Nanobody mutants against an Acidobacteriota peptidase S9A N-terminal domain-containing protein

The target is a peptidase S9A N-terminal domain-containing protein from unclassified Acidobacteriota.

Target sequence, possibly a single domain: MIFECPNDCSERKLWIEDNPSHKRRLVKEYERSLSISWAPDSRLFFVNDASGSTETLCYIYDAATLKETDLALLIAAGDPESTEFLNVGHSYLNAKRWINSHELFVVLSGHTDEPPLRGFTLRYRVNLNGHVQKLSQHSEEEAQ

Starting nanobody, numbered sequentially along the chain: EVQLVESGGGLVQAGGSLRLSCVASGITDKNNLLAWYRQPPGNERDWVATILQEITNYADSVKGRFTVSRDNAKNTLYLQMNSLEPEDTATYYCWDYRNRIWGQGTLVTVSS

Backbone model:
């Protein structure tokens, strides 16, 4: 079971509680907000961390070990062109849903740092074994 | 402060082999993405290979001929290049995703 605020809601900490032992392990600390989703087999979960107004980061956790996988690294390894979009100051990486227990539907969106601002949206099917399939890429140029 | 230093470049005949090394001055984190790029004379820098833990990916033009690997104990990234072709002539760079740094490059020249 994953939860926030086990004892004091003034703290921004994400916990996992193991059944049946009820032992609690700290997953991460955060500054703003999270969105969280379990894989269908309950072995992995993703965390989208809206860590700042200009970025969202995504991590995949193994519930048993708390091994963390940085989704940005996985995407960059499988689609090197993504690095130019991951490296801008307004980059939002979100896992949207589990396709199955090993694959995610992921959206990378944002815009360039300097005028003219160019918005982008890249959509991926990501297998956690390292296979990354770009499903679409859209860019909008702003004239001003 | 992390620095990357490539070595192993040189002049080689077509069909030959070279092994490039990239030594990092910092801790090699197996959760970090490392990559090889190359810049042919007068051209843009092109992606060659990436390694993230056990996951490797290659550009189509080098797949089957080049192998990327890392030795975390030595903080070293390798590129084994076999069956070299004149089109492989370039300055080869290693790249560290987490630190956003490039090495200075090592020149590979493949003669026909």
């Amino acid at each position: 079971m994953i939860f926030e605020c086990p004892n004091d809601c003034s703290e921004r900490k994400l916990w996992i509680e193991d059944n049946p032992s009820h032992k609690r392990r700290l997953v991460k600390e955060y500054e703003r907000s999270l969105s969280i989703s379990w894989a269908p087999d309950s072995r992995l979960f993703f965390v989208n961390d809206a860590s700042g107004s200009t970025e969202t980061l995504c991590y995949i956790y193994d519930a048993a070990t708390l091994k963390e996988t940085d989704l940005a690294l996985l995407i960059a390894a499988g689609d090197p062109e993504s690095t130019e979009f991951l490296n801008v100051g307004h980059s939002y990486l979100n896992a949207k849903r589990w396709i199955n227990s090993h694959e995610l539907f992921v959206v990378l969106s944002g815009h360039t740092d300097e005028p003219p601002l160019r918005g982008f949206t890249l959509r991926y099917r990501v297998n956690l074994n390292g296979h990354v399939q770009k499903l679409s890429q859209h860019s909008e140029e702003e004239a001003q | 402060e992390v620095q990357l230093v490539e070595s192993g470049g040189g002049l080689v005949q077509a069909g030959g082999s070279l092994r490039l090394s990239c030594v990092a001055s910092g801790i090699t984190d197996k959760n970090n993405l490392l990559a090889w790029y190359r810049q042919p004379p007068g051209n843009e820098r092109d992606w060659v290979a990436t390694i993230l833990q056990e996951i490797t990916n290659y550009a189509d033009s080098v797949k089957g001929r080049f192998t990327v690997s890392r030795d975390n104990a030595k903080n070293t990234l390798y590129l084994q290049m076999n069956s070299l072709e004149p089109e492989d002539t370039a300055t080869y760079y290693c790249w560290d995703y987490r630190n956003r740094i490039w090495g200075q490059g090592t020149l590979v020249t493949v003669s026909s």

All structures and binding outcomes here come from computed models of the complex rather than from measurements.

The first mutant is Y97R, in CDR3, where the binder's Tyr97 rests against target Leu73, Ala76 and Thr83. Its predicted binding falls far below that of the starting design, which remains the running best. The mutant cannot be placed reliably on the target, possibly because a charged side chain suits the nonpolar Leu73 and Ala76 poorly.

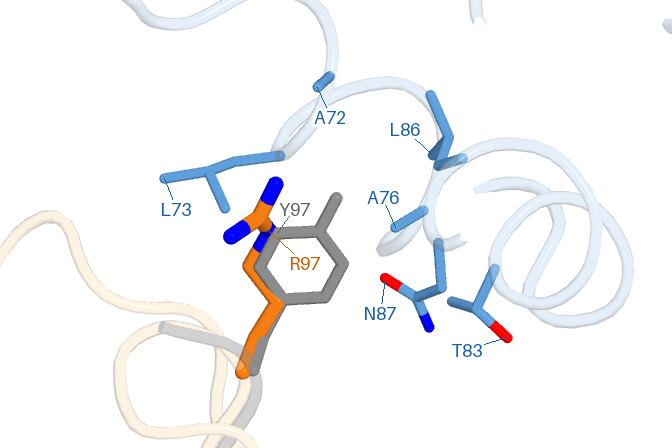
Y97R laid onto the earlier design's pose, with the old side chain gray, the new one orange and target residues, including Leu73, Ala76 and Thr83, blue. Dashes in these pictures mark polar contacts in a single prediction; the text goes by what most predictions agree on, which may be fewer bonds.

Y97M replaces the same tyrosine with a flexible, nonpolar chain. The running best is predicted to remain the better binder. Met97 touches target Ala72, Leu73, Ala76 and Leu86, and binder Leu33 reaches Leu73, but binder Thr50 loses its hydrogen bond to the target's Ala77 backbone. This suggests a shift in seating that the new contacts do not repay.

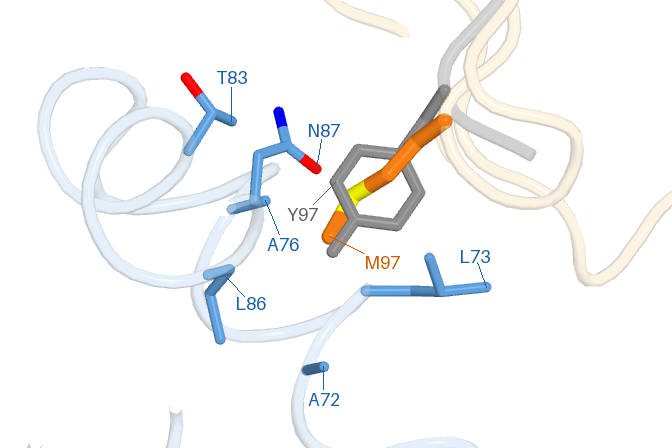
Y97M beside target Ala72, Leu73, Ala76 and Leu86.

I55T changes a CDR2 isoleucine that lies against target Gly130. The swap is a large predicted loss for binding and is dropped. No dependable complex emerges. Threonine keeps the branched shape but is smaller and carries a hydroxyl, so the site may need nonpolar bulk.

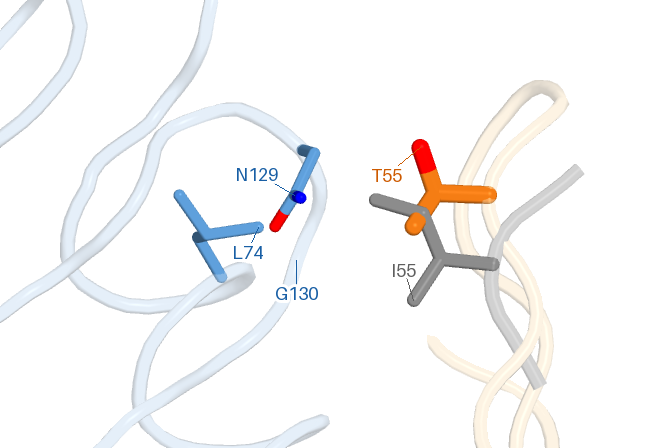
I55T near target Leu74, Asn129 and Gly130.

N57R replaces the CDR2 asparagine that hydrogen-bonds to the backbone of target Ala77. Taken alone, this mutant is expected to bind far less tightly than the running best. Its placement is uncertain, but arginine is plausibly too long to reproduce asparagine's close approach to the backbone. Asn57 stays.

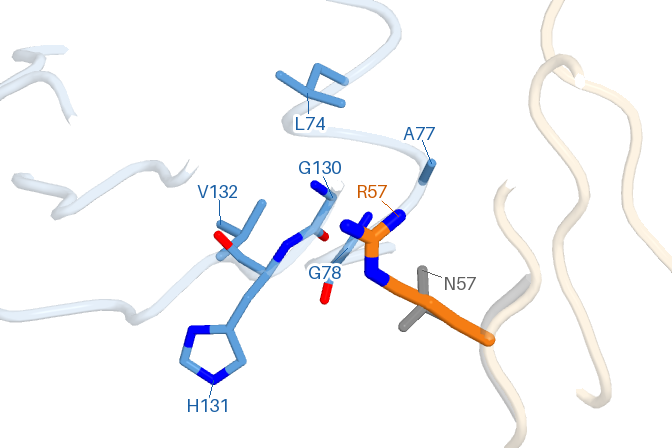
N57R laid onto the earlier design's pose, near target Ala77, Gly78 and Gly130.

L52V shortens a CDR2 leucine in contact with target Leu73 and Ala77. For predicted binding the swap is harmful, and it is set aside. The model settles on no clear arrangement. Valine probably has too little reach to cover this nonpolar face of the target helix.

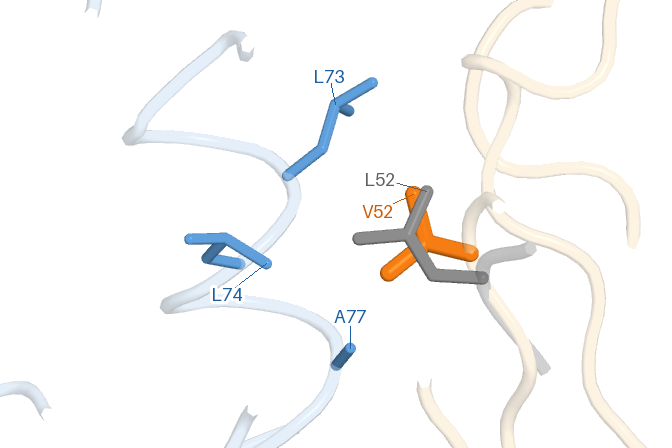
L52V with target Leu73, Leu74 and Ala77.

L52S puts a small polar residue in place of that same leucine. The mutant's modelled binding underperforms the running best by a wide margin. Its contacts cannot be read with confidence, but serine gives up more nonpolar surface than valine does, which may explain the steeper drop.

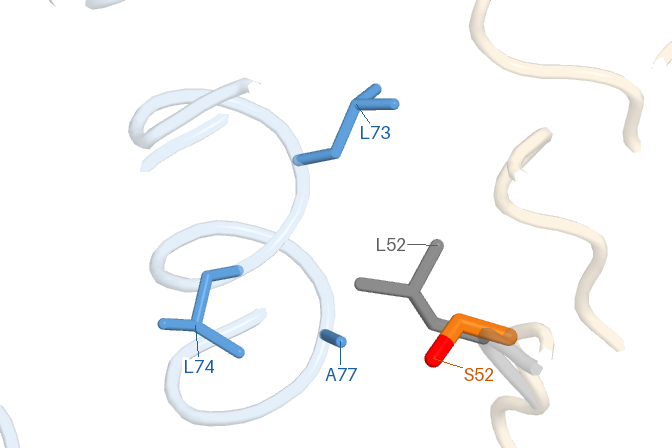
L52S laid onto the earlier design's pose, beside target Leu73, Leu74 and Ala77.

I55N trades the isoleucine next to target Gly130 for an amide of similar size. The running best is expected to be much the better binder and is kept. The mutant finds no convincing position. Since size changes little, polarity or shape is the likelier problem.

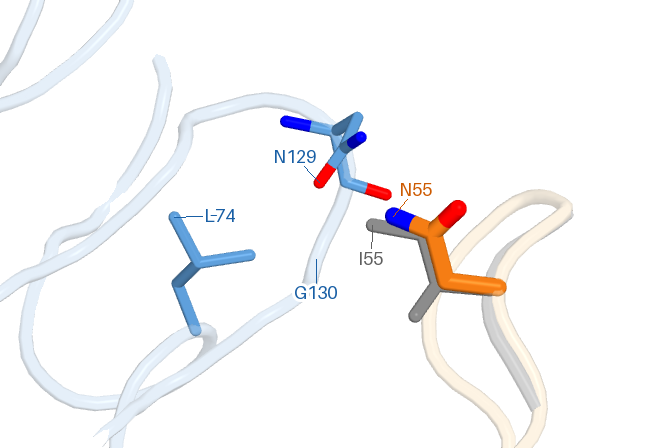
I55N laid onto the earlier design's pose, near target Leu74, Asn129 and Gly130.

N31F alters a CDR1 asparagine that only grazes target Leu73. It is a heavy computed loss for binding and is discarded. There is no trustworthy pose, and so faint an original contact does not explain the result.

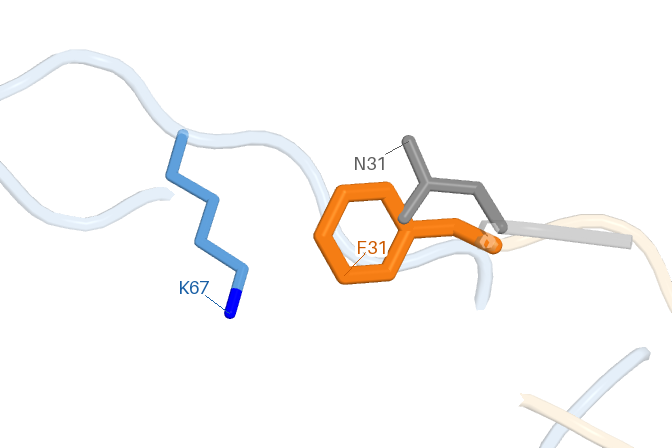
N31F with target Lys67.

L52F puts an aromatic ring where the CDR2 leucine meets target Leu73 and Ala77. Taken alone, the mutant is predicted to bind more tightly than the running best, and it takes over that role. Phe52 keeps target Leu73, gives up Ala77 and adds Thr69 and Leu74, while binder Leu33 also picks up Leu73. The ring seems to cover more of a largely hydrophobic patch, consistent with the order of serine, valine, leucine and phenylalanine from least to most favored.

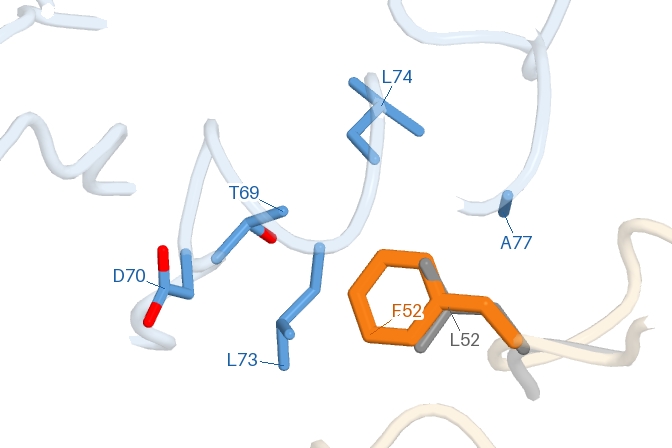
L52F among target Thr69, Leu73, Leu74 and Ala77.

I55T is now made on the L52F design, where binder Ile55 touches target Asn129 as well as Gly130. For modelled binding it is very harmful, so isoleucine stays. The complex is again poorly defined, suggesting that the ring at binder position 52 cannot make up for a smaller, more polar residue here.

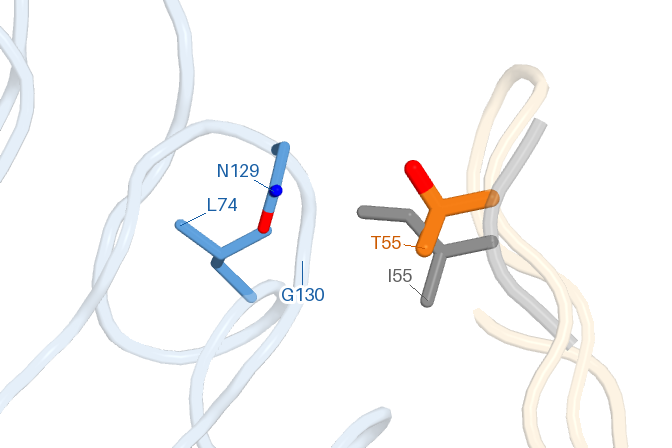
I55T beside target Leu74, Asn129 and Gly130.

T50P removes the CDR2 threonine that hydrogen-bonds to the backbone of target Ala77. The mutant's predicted binding outperforms the running best, and L52F+T50P is carried forward. Pro50 lacks that bond but nestles against target Ala77 and Pro80. Binder Ile55 now reaches target Leu74, and binder Asn57 gains a hydrogen bond to the backbone of target Gly78. The rigid, nonpolar ring may both fit the local surface and seat the rest of CDR2 more closely.

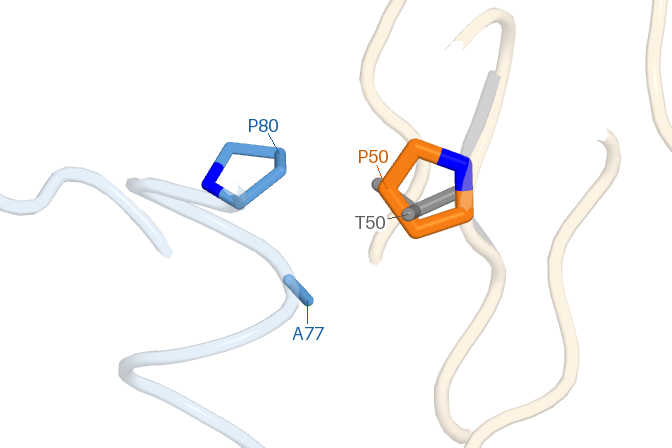
T50P with target Ala77 and Pro80.

L33F enlarges a CDR1 leucine that sits on target Leu73, Ala76 and Ala77. The running best is predicted to stay the better binder by far. Phe33 retains Ala76 and Ala77 but loses Leu73, and binder Tyr97 parts from target Ala76. The ring is probably too bulky for a spot where leucine already lies close to the helix.

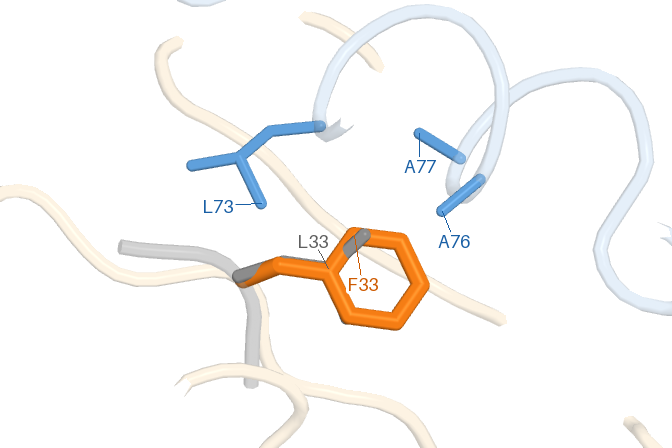
L33F beside target Leu73, Ala76 and Ala77.

F52V exchanges the ring spanning target Thr69, Leu73 and Leu74 for a short, branched side chain. The swap is a predicted loss for binding, and Phe52 is retained. Val52 reaches only Leu73, and binder Ile55 comes away from target Leu74. As with L52V, reduced nonpolar coverage is the likely cause.

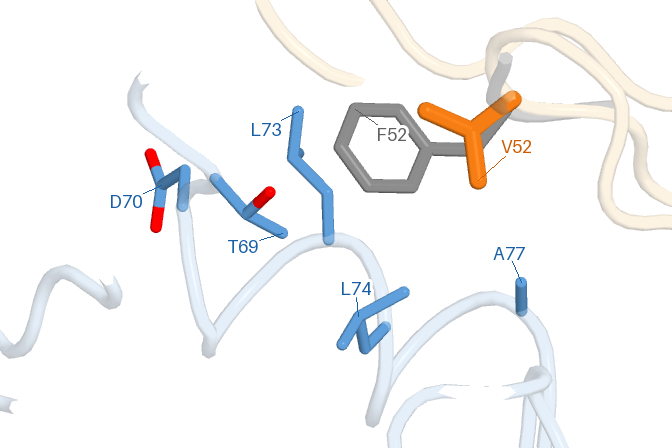
F52V with target Thr69, Leu73 and Leu74.

I55R introduces a long, charged side chain where isoleucine contacts target Leu74, Asn129 and Gly130. This mutant is expected to bind much less tightly than the running best and is dropped. Its position on the target is unresolved. Smaller, similar-sized and larger polar residues have all fared badly here, which points to a need for hydrophobic character.

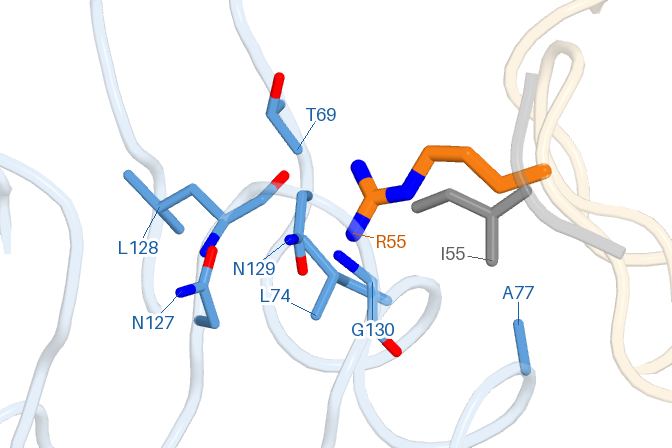
I55R laid onto the earlier design's pose, near target Leu74, Asn129 and Gly130.

Y97G removes the CDR3 side chain that now leans on target Leu73 and Ala76. For predicted binding the swap is roughly inconsequential, and the running best keeps tyrosine. Gly97 just brushes Leu73, and binder Arg98 loses a salt bridge with target Asp70. The contacts do not explain why this costs so little. Neither ring nor bridge appears essential in this background, so arginine and methionine at position 97 may have suffered more from what they introduced than from what they removed.

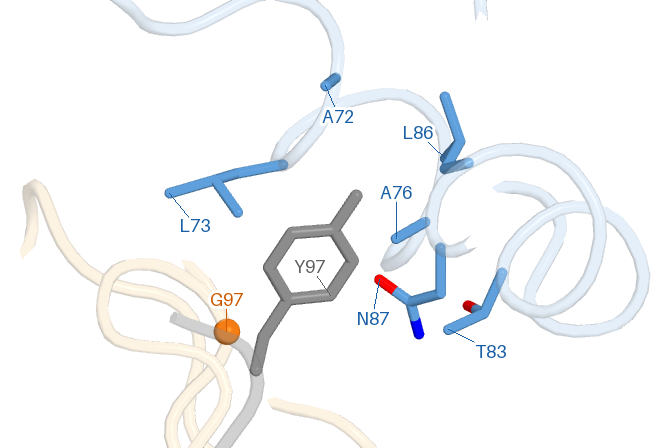
Y97G near target Leu73, Ala76 and Thr83.

R100L replaces a CDR3 arginine lying against target Asn87. The mutant's computed binding roughly parallels that of the running best, and the swap is not adopted. Leu100 hardly reaches Asn87, while binder Tyr97 gains a hydrogen bond to it. One contact may offset the other, or the arginine may simply contribute little.

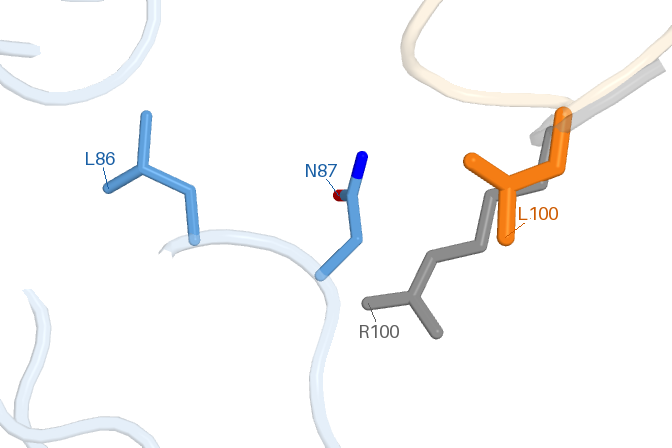
R100L with target Leu86 and Asn87.

The best design overall is T50P+L52F. It is predicted to bind far better than the starting nanobody, with moderate confidence in the modelled interface.

Final sequence: EVQLVESGGGLVQAGGSLRLSCVASGITDKNNLLAWYRQPPGNERDWVAPIFQEITNYADSVKGRFTVSRDNAKNTLYLQMNSLEPEDTATYYCWDYRNRIWGQGTLVTVSS

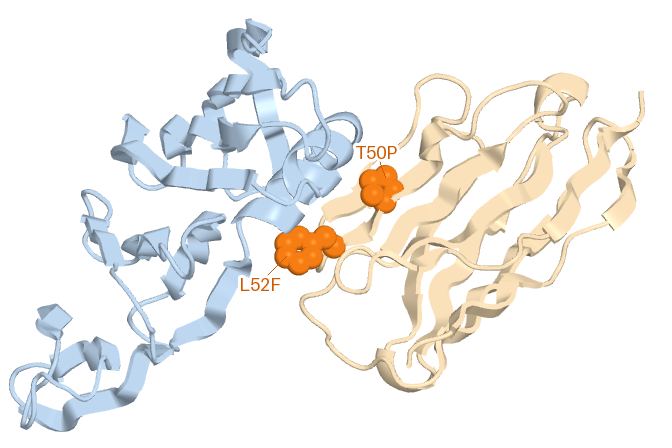
The whole final complex, with the target pale blue, the binder pale orange and the side chains changed by T50P+L52F as orange spheres.

The predictions favor a binder that covers the target helix around Leu73, Leu74, Ala76 and Ala77 with nonpolar side chains of fitting size. CDR2 appears to carry much of the interface. It does best with a large hydrophobic ring at position 52, proline at 50 against target Ala77 and Pro80, isoleucine at 55 toward target Leu74, Asn129 and Gly130, and asparagine at 57 to hydrogen-bond with the target backbone at Ala77 and Gly78. In CDR1, leucine suits position 33. Binder Trp47 and Trp95 touch target Pro80 and Thr83 respectively, though their importance is untested.

The predictions disfavor shrinking binder position 52, making 55 polar or charged, and placing phenylalanine at 31 or 33 or arginine at 57. Arginine and methionine at 97 are also unfavorable, at least in the starting design. With Pro50 and Phe52 in place, CDR3 tolerates glycine at 97 or leucine at 100, but neither brings a predicted gain.